Mutations in a minibinder against a ParE-like toxin

The target was a type II bacterial toxin-antitoxin system ParE-like toxin domain-containing protein from Bacillales.

Target sequence: MSEYRYKLSSRAKQVLKKIKDKALLRRYQATMWAICERPFEGDPKVGDLGGVFTVGFRYVDGEHRVAYTVVEDGDTEPFVLILLVGTRENFYEELKRIWKGL

Starting binder sequence: MYSPEEERERAEAWARFAEKLRRILALFDELREYLEREGYDVTIEDVFFYEELGDDSEDLTPEQREIARRVREMLLERLQRQ

Folding the sequences together gives this model.
């Protein structure tokens, strides 16, 4: 079993539940599944976001991003925590707020 | 700022990710067609909302939830075989 499972932060769930475009939801779902196969192949962030990875895809309304981290508790199986999803505008400002609050 | 070697490694990782994403989307299309052929009143998005988001806002019956669970397992199984 080489794949991770994922969990969604409260904010990521809120964003996804507001999306009414079914094709966009499928793209996000597929993206999160792809992350879990090889989570360390995402774009590693640095500085205030050290420990966070991102991936992205283009959609009709522009570029979308998924930010995540790998959680290793020692007592449980590691998992991917999806921190935030959305378009590039304001994405990193919000991501920093979420990451700092953890 | 990335070195030239780091830039190549990142480009290769992105290419592998894009290929995986394409395969997953193709599997989603296959499962959507399967659901339509069988006449199930469950969509691939119901699998996402119920099994992955934990969202009970859709009024799914126990039968529809079992179908969604099976479809999710079918998708996972096919991904492991590829």
């Amino acid at each position: 079993m080489s794949e991770y499972r994922y969990k969604l932060s409260s904010r990521a769930k809120q964003v996804l539940k507001k999306i009414k475009d079914k094709a966009l939801l499928r793209r996000y779902q597929a993206t999160m599944w792809a992350i879990c196969e090889r989570p360390f192949e995402g774009d590693p962030k640095v500085g205030d976001l050290g420990g966070v990875f991102t991936v992205g895809f283009r959609y009709v309304d522009g570029e979308h991003r998924v930010a995540y981290t790998v959680v290793e508790d020692g007592d449980t199986e590691p998992f991917v925590l999806i921190l935030l999803v959305g378009t590039r505008e304001n994405f990193y400002e919000e991501l920093k707020r979420i990451w700092k609050g953890l | 700022m990335y070195s030239p070697e780091e830039e190549r490694e990142r480009a290769e990782a992105w290419a592998r990710f894009a290929e995986k994403l394409r395969r997953i989307l193709a599997l989603f299309d296959e499962l959507r067609e399967y659901l339509e052929r069988e006449g199930y009143d469950v969509t691939i998005e119901d699998v996402f909302f119920y099994e992955e988001l934990g969202d009970d806002s859709e009024d799914l019956t126990p039968e529809q939830r079992e179908i969604a669970r099976r479809v999710r397992e079918m998708l996972l199984e096919r991904l492991q075989r590829q």

All structures and binding effects described here were predicted by computation, and none was measured.

Step 1. I24T+E45L+F48V changed three binder contacts: I24 lay against target A30, W33 and A34, E45 touched target K22 and formed a salt bridge with R26, and F48 rested on target Q29 and M32. Predicted affinity fell sharply, so the starting design remained the current lead. No reliable complex emerged, probably because two hydrophobic side chains shrank as a charge pair disappeared.

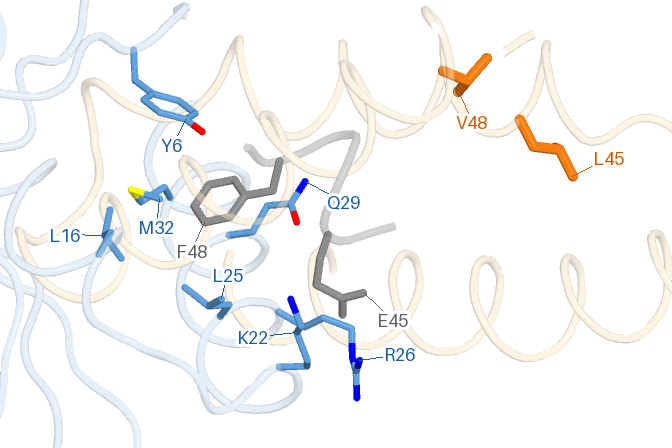
F48V+E45L overlaid on the earlier pose, with old side chains gray, new ones orange, and target residues including K22, R26 and Q29 blue. Each close-up shows one of several predicted models, with close polar atoms joined by dashes; a bond that most other predictions lack is treated as absent in the text.

Step 2. W14H replaced a tryptophan in the binder's first helix that covered target strand residues V55 and G56. It was predicted to be tolerated, but was not kept. The histidine hydrogen-bonded to target D43, perhaps offsetting the lost packing.

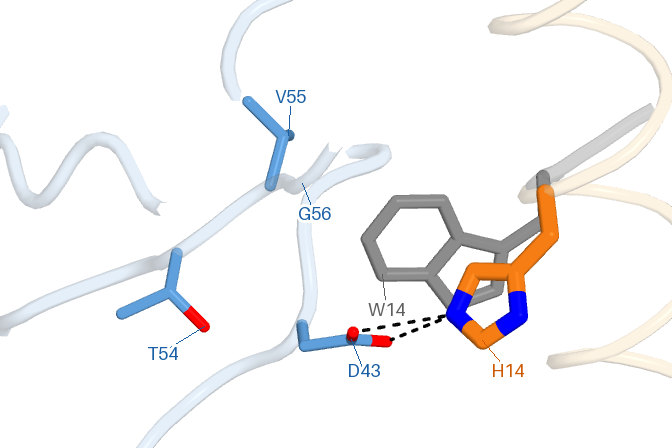
W14H beside target D43, V55 and G56.

Step 3. L75M altered a third-helix leucine that leaned on target W33. Predicted affinity was essentially unchanged, and leucine stayed. Methionine reached the same ring, suggesting that either nonpolar side chain could serve.

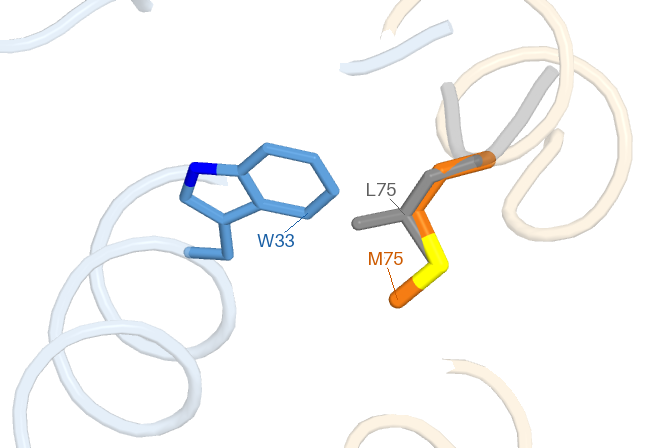
L75M next to target W33.

Step 4. In A13N+E52I, the alanine had grazed target E41, while the second-helix glutamate had hydrogen-bonded to target Y6 and touched W33. Predicted affinity held level, and neither mutation was kept. N13 stayed peripheral, I52 met target L8, and binder E51 hydrogen-bonded to target W33, but binder R16 lost its bridge to target E41. Gains and losses may have cancelled.

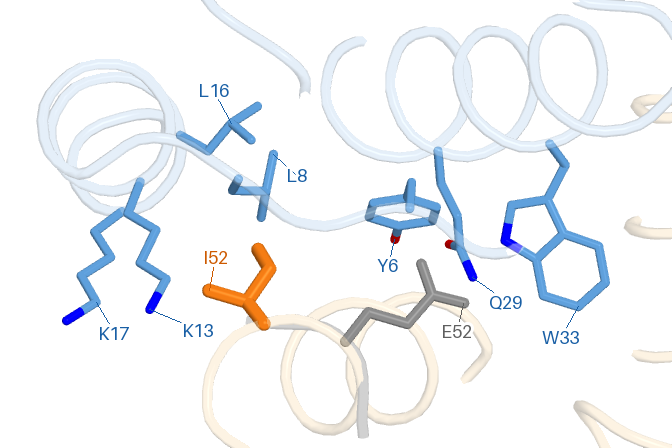
E52I among target Y6, L8 and W33.

Step 5. F28L+E45D+Q64E replaced a ring lying on target Q29 and A30, shortened the partner of target R26, and changed a glutamine with no lasting target contact. The variant was predicted to bind much more weakly. It could not be placed with confidence, possibly because leucine covered less surface and aspartate had less reach.

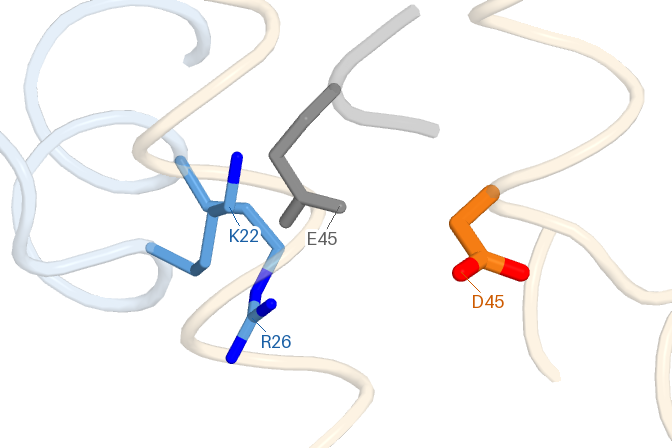
E45D overlaid on the earlier pose near target K22 and R26.

Step 6. L21I+E45D+F48Q involved binder L21, which sat on target A30 and T31, along with the second-helix contacts to target K22, R26, Q29 and M32. Predicted affinity decreased. The binding mode was uncertain; replacing an aromatic ring with a polar amide was one plausible cause.

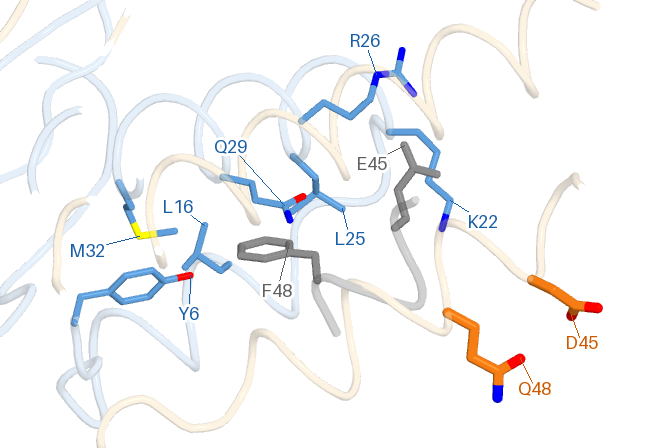
F48Q+E45D overlaid on the earlier pose near target R26, Q29 and M32.

Step 7. F17N+E52D changed a phenylalanine nestled among target T31, A34, I35 and V55, and the glutamate bonded to target Y6. The pair was predicted to be damaging. No dependable pose resulted, and asparagine was probably a poor match for that largely nonpolar patch.

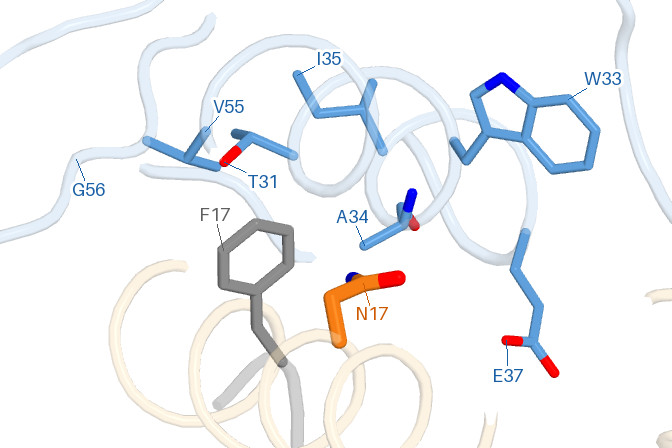
F17N overlaid on the earlier pose among target T31, A34, I35 and V55.

Step 8. K20R exchanged a first-helix lysine that rested against target A34 and E37. Predicted affinity rose sharply, and this became the current lead. The arginine hydrogen-bonded to the backbone of target A34, lay along E37 and R38, and formed salt bridges with E37 and E41. Its broad guanidinium group likely engaged several acceptors at once, which lysine had not done despite having the same charge.

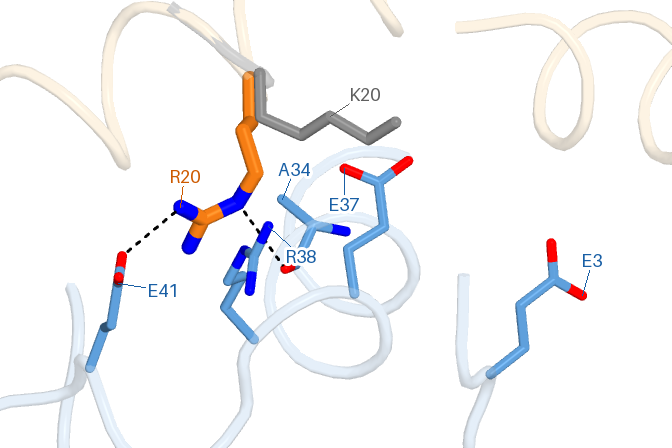
K20R with target A34, E37, R38 and E41.

Step 9. R20Y+F28Y put tyrosines in place of that arginine and of the ring touching target R26, Q29 and A30. Predicted affinity fell steeply, and the complex was poorly defined. Tyrosine could not reproduce the arginine's salt bridges, a likely cause, though the added hydroxyl at binder position 28 may also have mattered.

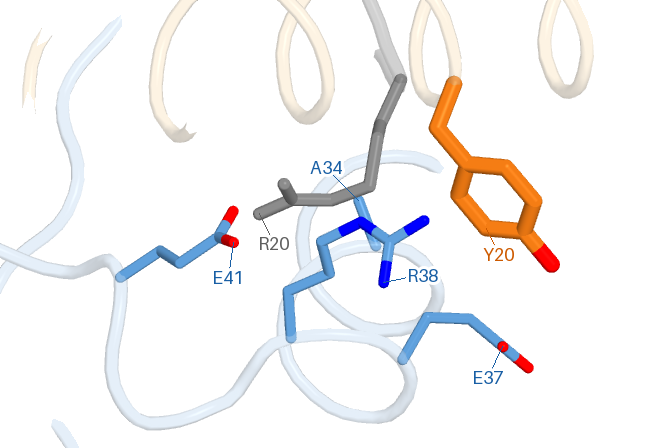
R20Y near target A34, E37 and E41.

Step 10. R20K+E45N changed the binder's partners for target E37 and E41 on one side and target R26 on the other. Much weaker binding was predicted, with no trustworthy pose. Undoing step 8 probably explained part of this, and neutralizing binder E45 may have added to it.

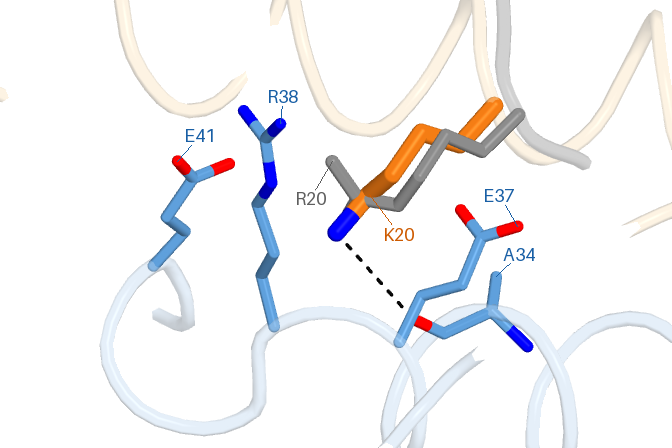
R20K beside target E37, R38 and E41.

Step 11. R72Y+Q80A altered the third helix, where R72 touched target W33 close to target R5 and Q80 made no consistent contact. Predicted affinity increased, and both mutations joined the current lead. Y72 only brushed target W33 and A80 stayed off the interface, while binder R10 lost its bridge to target D43 and binder L75 left W33. Relief of repulsion from target R5 was a plausible reason, although neither mutation was tried alone.

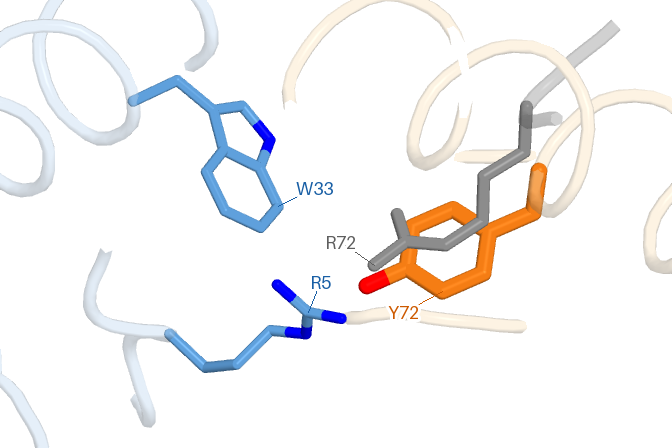
R72Y with target R5 and W33.

Step 12. A13N+L76D changed the alanine at the edge of target E41 and a leucine lying against target R5 and W33. The variant was predicted to bind more weakly. N13 settled against target E41, but D76 scarcely reached W33, which binder Y72 and L75 now contacted. Since A13N had been tolerated in step 4, placing a carboxylate by the indole ring was the likelier problem.

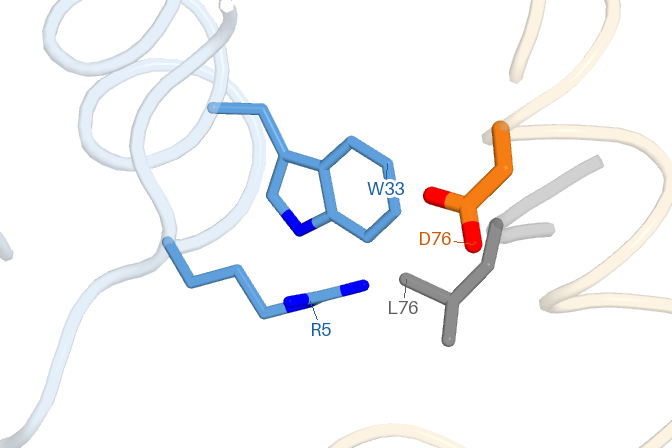
L76D beside target R5 and W33.

Step 13. I44V+F48K replaced second-helix residues that touched target R26 and Q29, respectively. Predicted affinity decreased greatly, and no convincing arrangement was found. A lysine may have been unwelcome near this basic stretch of the target, particularly with less hydrophobic packing to compensate.

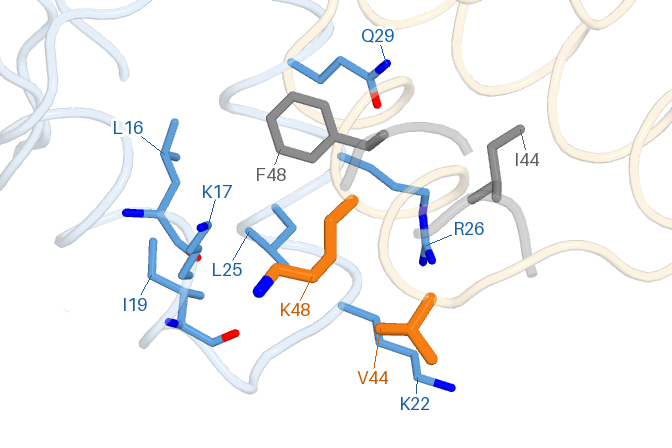
F48K+I44V overlaid on the earlier pose near target K22, L25, R26 and Q29.

Step 14. In E45D+E52K, the first glutamate had paired with target R26 and the second had hydrogen-bonded to target Y6 and W33. The combination was predicted to be highly damaging. The binder shifted, neither new residue held a contact, and binder R23 lost its bridge to target E37. Shortening one acid and reversing the other's charge probably loosened the second helix from the target.

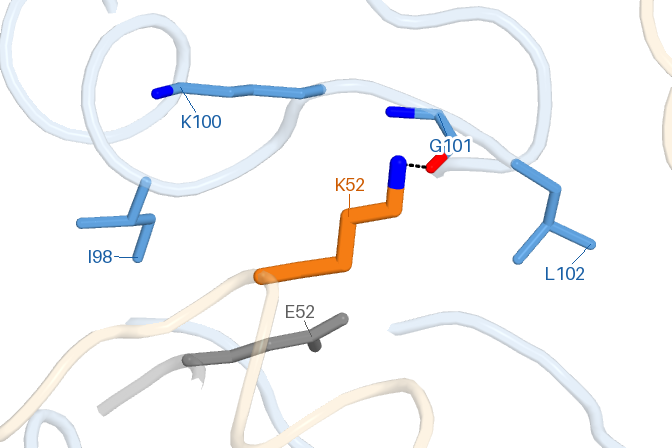
E52K, with the old binder overlaid on the new pose, near target I98, K100 and L102.

Step 15. W14F+F48L reduced two aromatic residues, one by now just skimming target G56 and the other resting on target Q29. Predicted affinity fell heavily, leaving no credible pose. Binder position 14 had accepted histidine earlier, so the loss of the F48 ring was the stronger suspect.

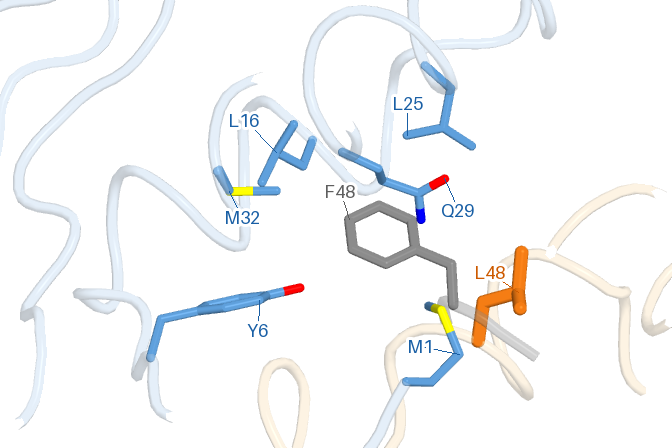
F48L among target L25, Q29 and M32.

Step 16. S57I+Y72L changed a loop serine with no persistent target contact and the tyrosine at the fringe of target W33. A large decrease in predicted affinity followed. Both new residues remained as peripheral as the old, and binder F49 lost contact with target K17. These small differences did not explain so large an effect.

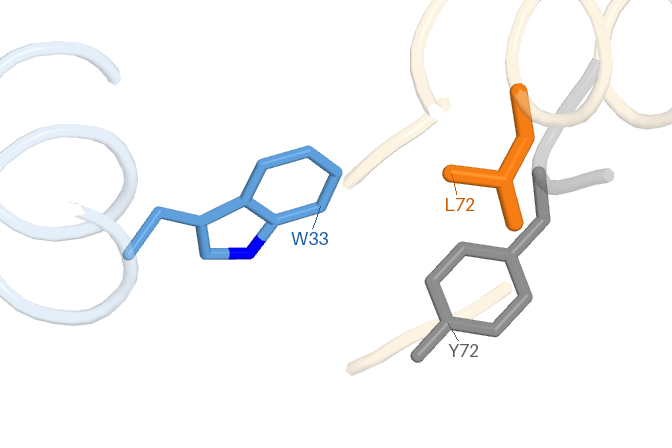
Y72L next to target W33.

Step 17. L21V+L25E+E52I replaced a leucine on target A30 and T31, another on target R27 and A30, and the glutamate bonded to target Y6 and W33. The variant was predicted to bind more tightly and became the current lead. V21 touched target A30, E25 formed a salt bridge with target R27, and I52 lay against target Y6. Binder D29 took over the bridge to target R26 from binder E45, while binder R16 lost its bridge to target E41. Better charge matching with the two target arginines may have contributed.

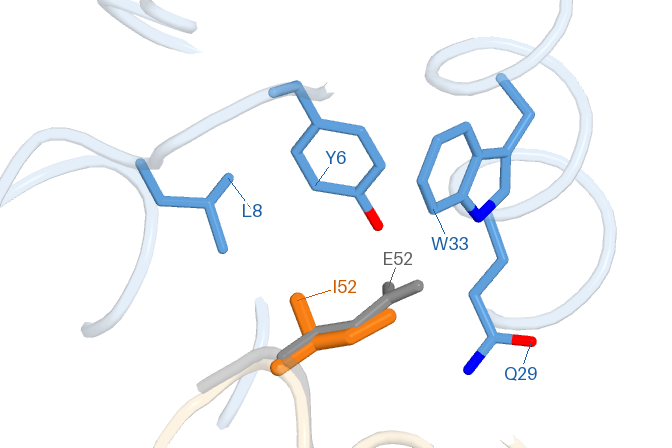
E52I with target Y6, L8, Q29 and W33.

Step 18. V21L restored leucine where valine had contacted only target A30. Predicted affinity fell, so valine stayed. Leucine reached target R27, A30 and T31, and binder R16 regained its bridge, but binder E25 no longer lay against target R26. This single reversal supported a role for valine in step 17, perhaps because it left room for E25 to settle.

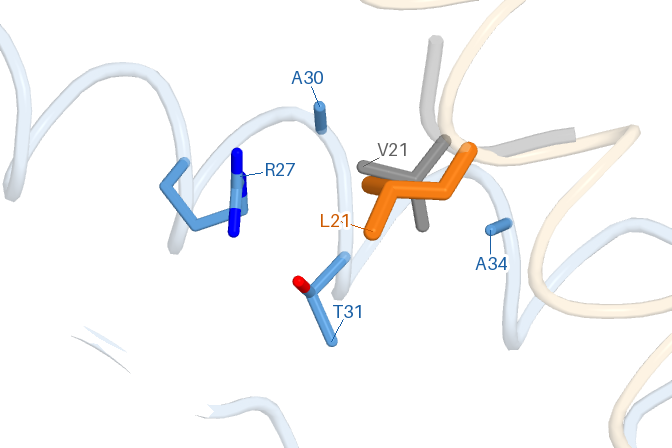
V21L near target R27, A30 and T31.

Step 19. E25R+F28S+L53K changed the acid paired with target R27, the ring on target Q29 and A30, and a leucine against target L16 and K17. Weaker binding was predicted. The binder adopted another pose, with R25 bridging to target E37, S28 on target W33, and K53 bonded to the backbone of target K17 and I19. Repulsion from the target's arginines and lost hydrophobic packing may have disfavored the previous arrangement.

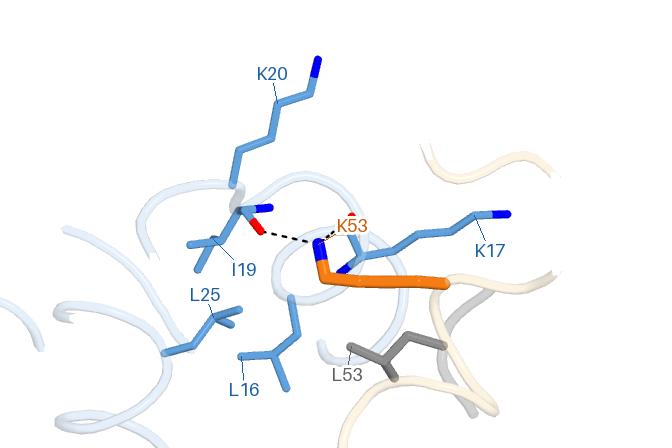
L53K, with the old binder overlaid on the new pose, near target L16, K17 and I19.

The best design overall came from step 17. It carried K20R+L21V+L25E+E52I+R72Y+Q80A and was predicted to bind far more tightly than the start, with a confidently modelled interface.

Final binder sequence: MYSPEEERERAEAWARFAERVRRIEALFDELREYLEREGYDVTIEDVFFYEILGDDSEDLTPEQREIARRVYEMLLERLARQ

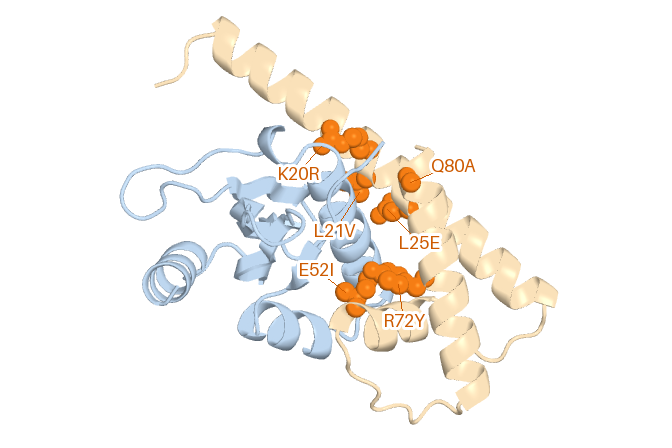
The whole final complex, with the target pale blue, the binder pale orange, and side chains that differ from the start as orange spheres.

The predictions favored a nonpolar center flanked by matched charges. On the binder's first helix, F17, I24 and F28 covered the target helix from Q29 to I35, and valine suited position 21 better than leucine in the final background. Arginine at binder position 20, facing target E37, E41 and the A34 backbone, gave the clearest single gain. At the other end, the binder acids E25 and D29 paired with target R27 and R26.

On the second helix, binder F48, F49 and L53 covered target L16, K17, L25 and Q29, and position 52 accepted glutamate or isoleucine against target Y6. On the third, binder L76 and L79 supplied nonpolar contact with target W33, and tyrosine at 72 was favored together with alanine at 80. Binder positions 14 and 75 allowed some variation.

The predictions argued against polar or charged replacements for binder F17 and L76, and against adding positive charge opposite target R26 and R27. Every variant that altered binder F28, E45 or F48 also lost predicted affinity, even with conservative replacements. Those mutations always came with others, so keeping these residues was the cautious choice, although no step showed any one of them to be essential.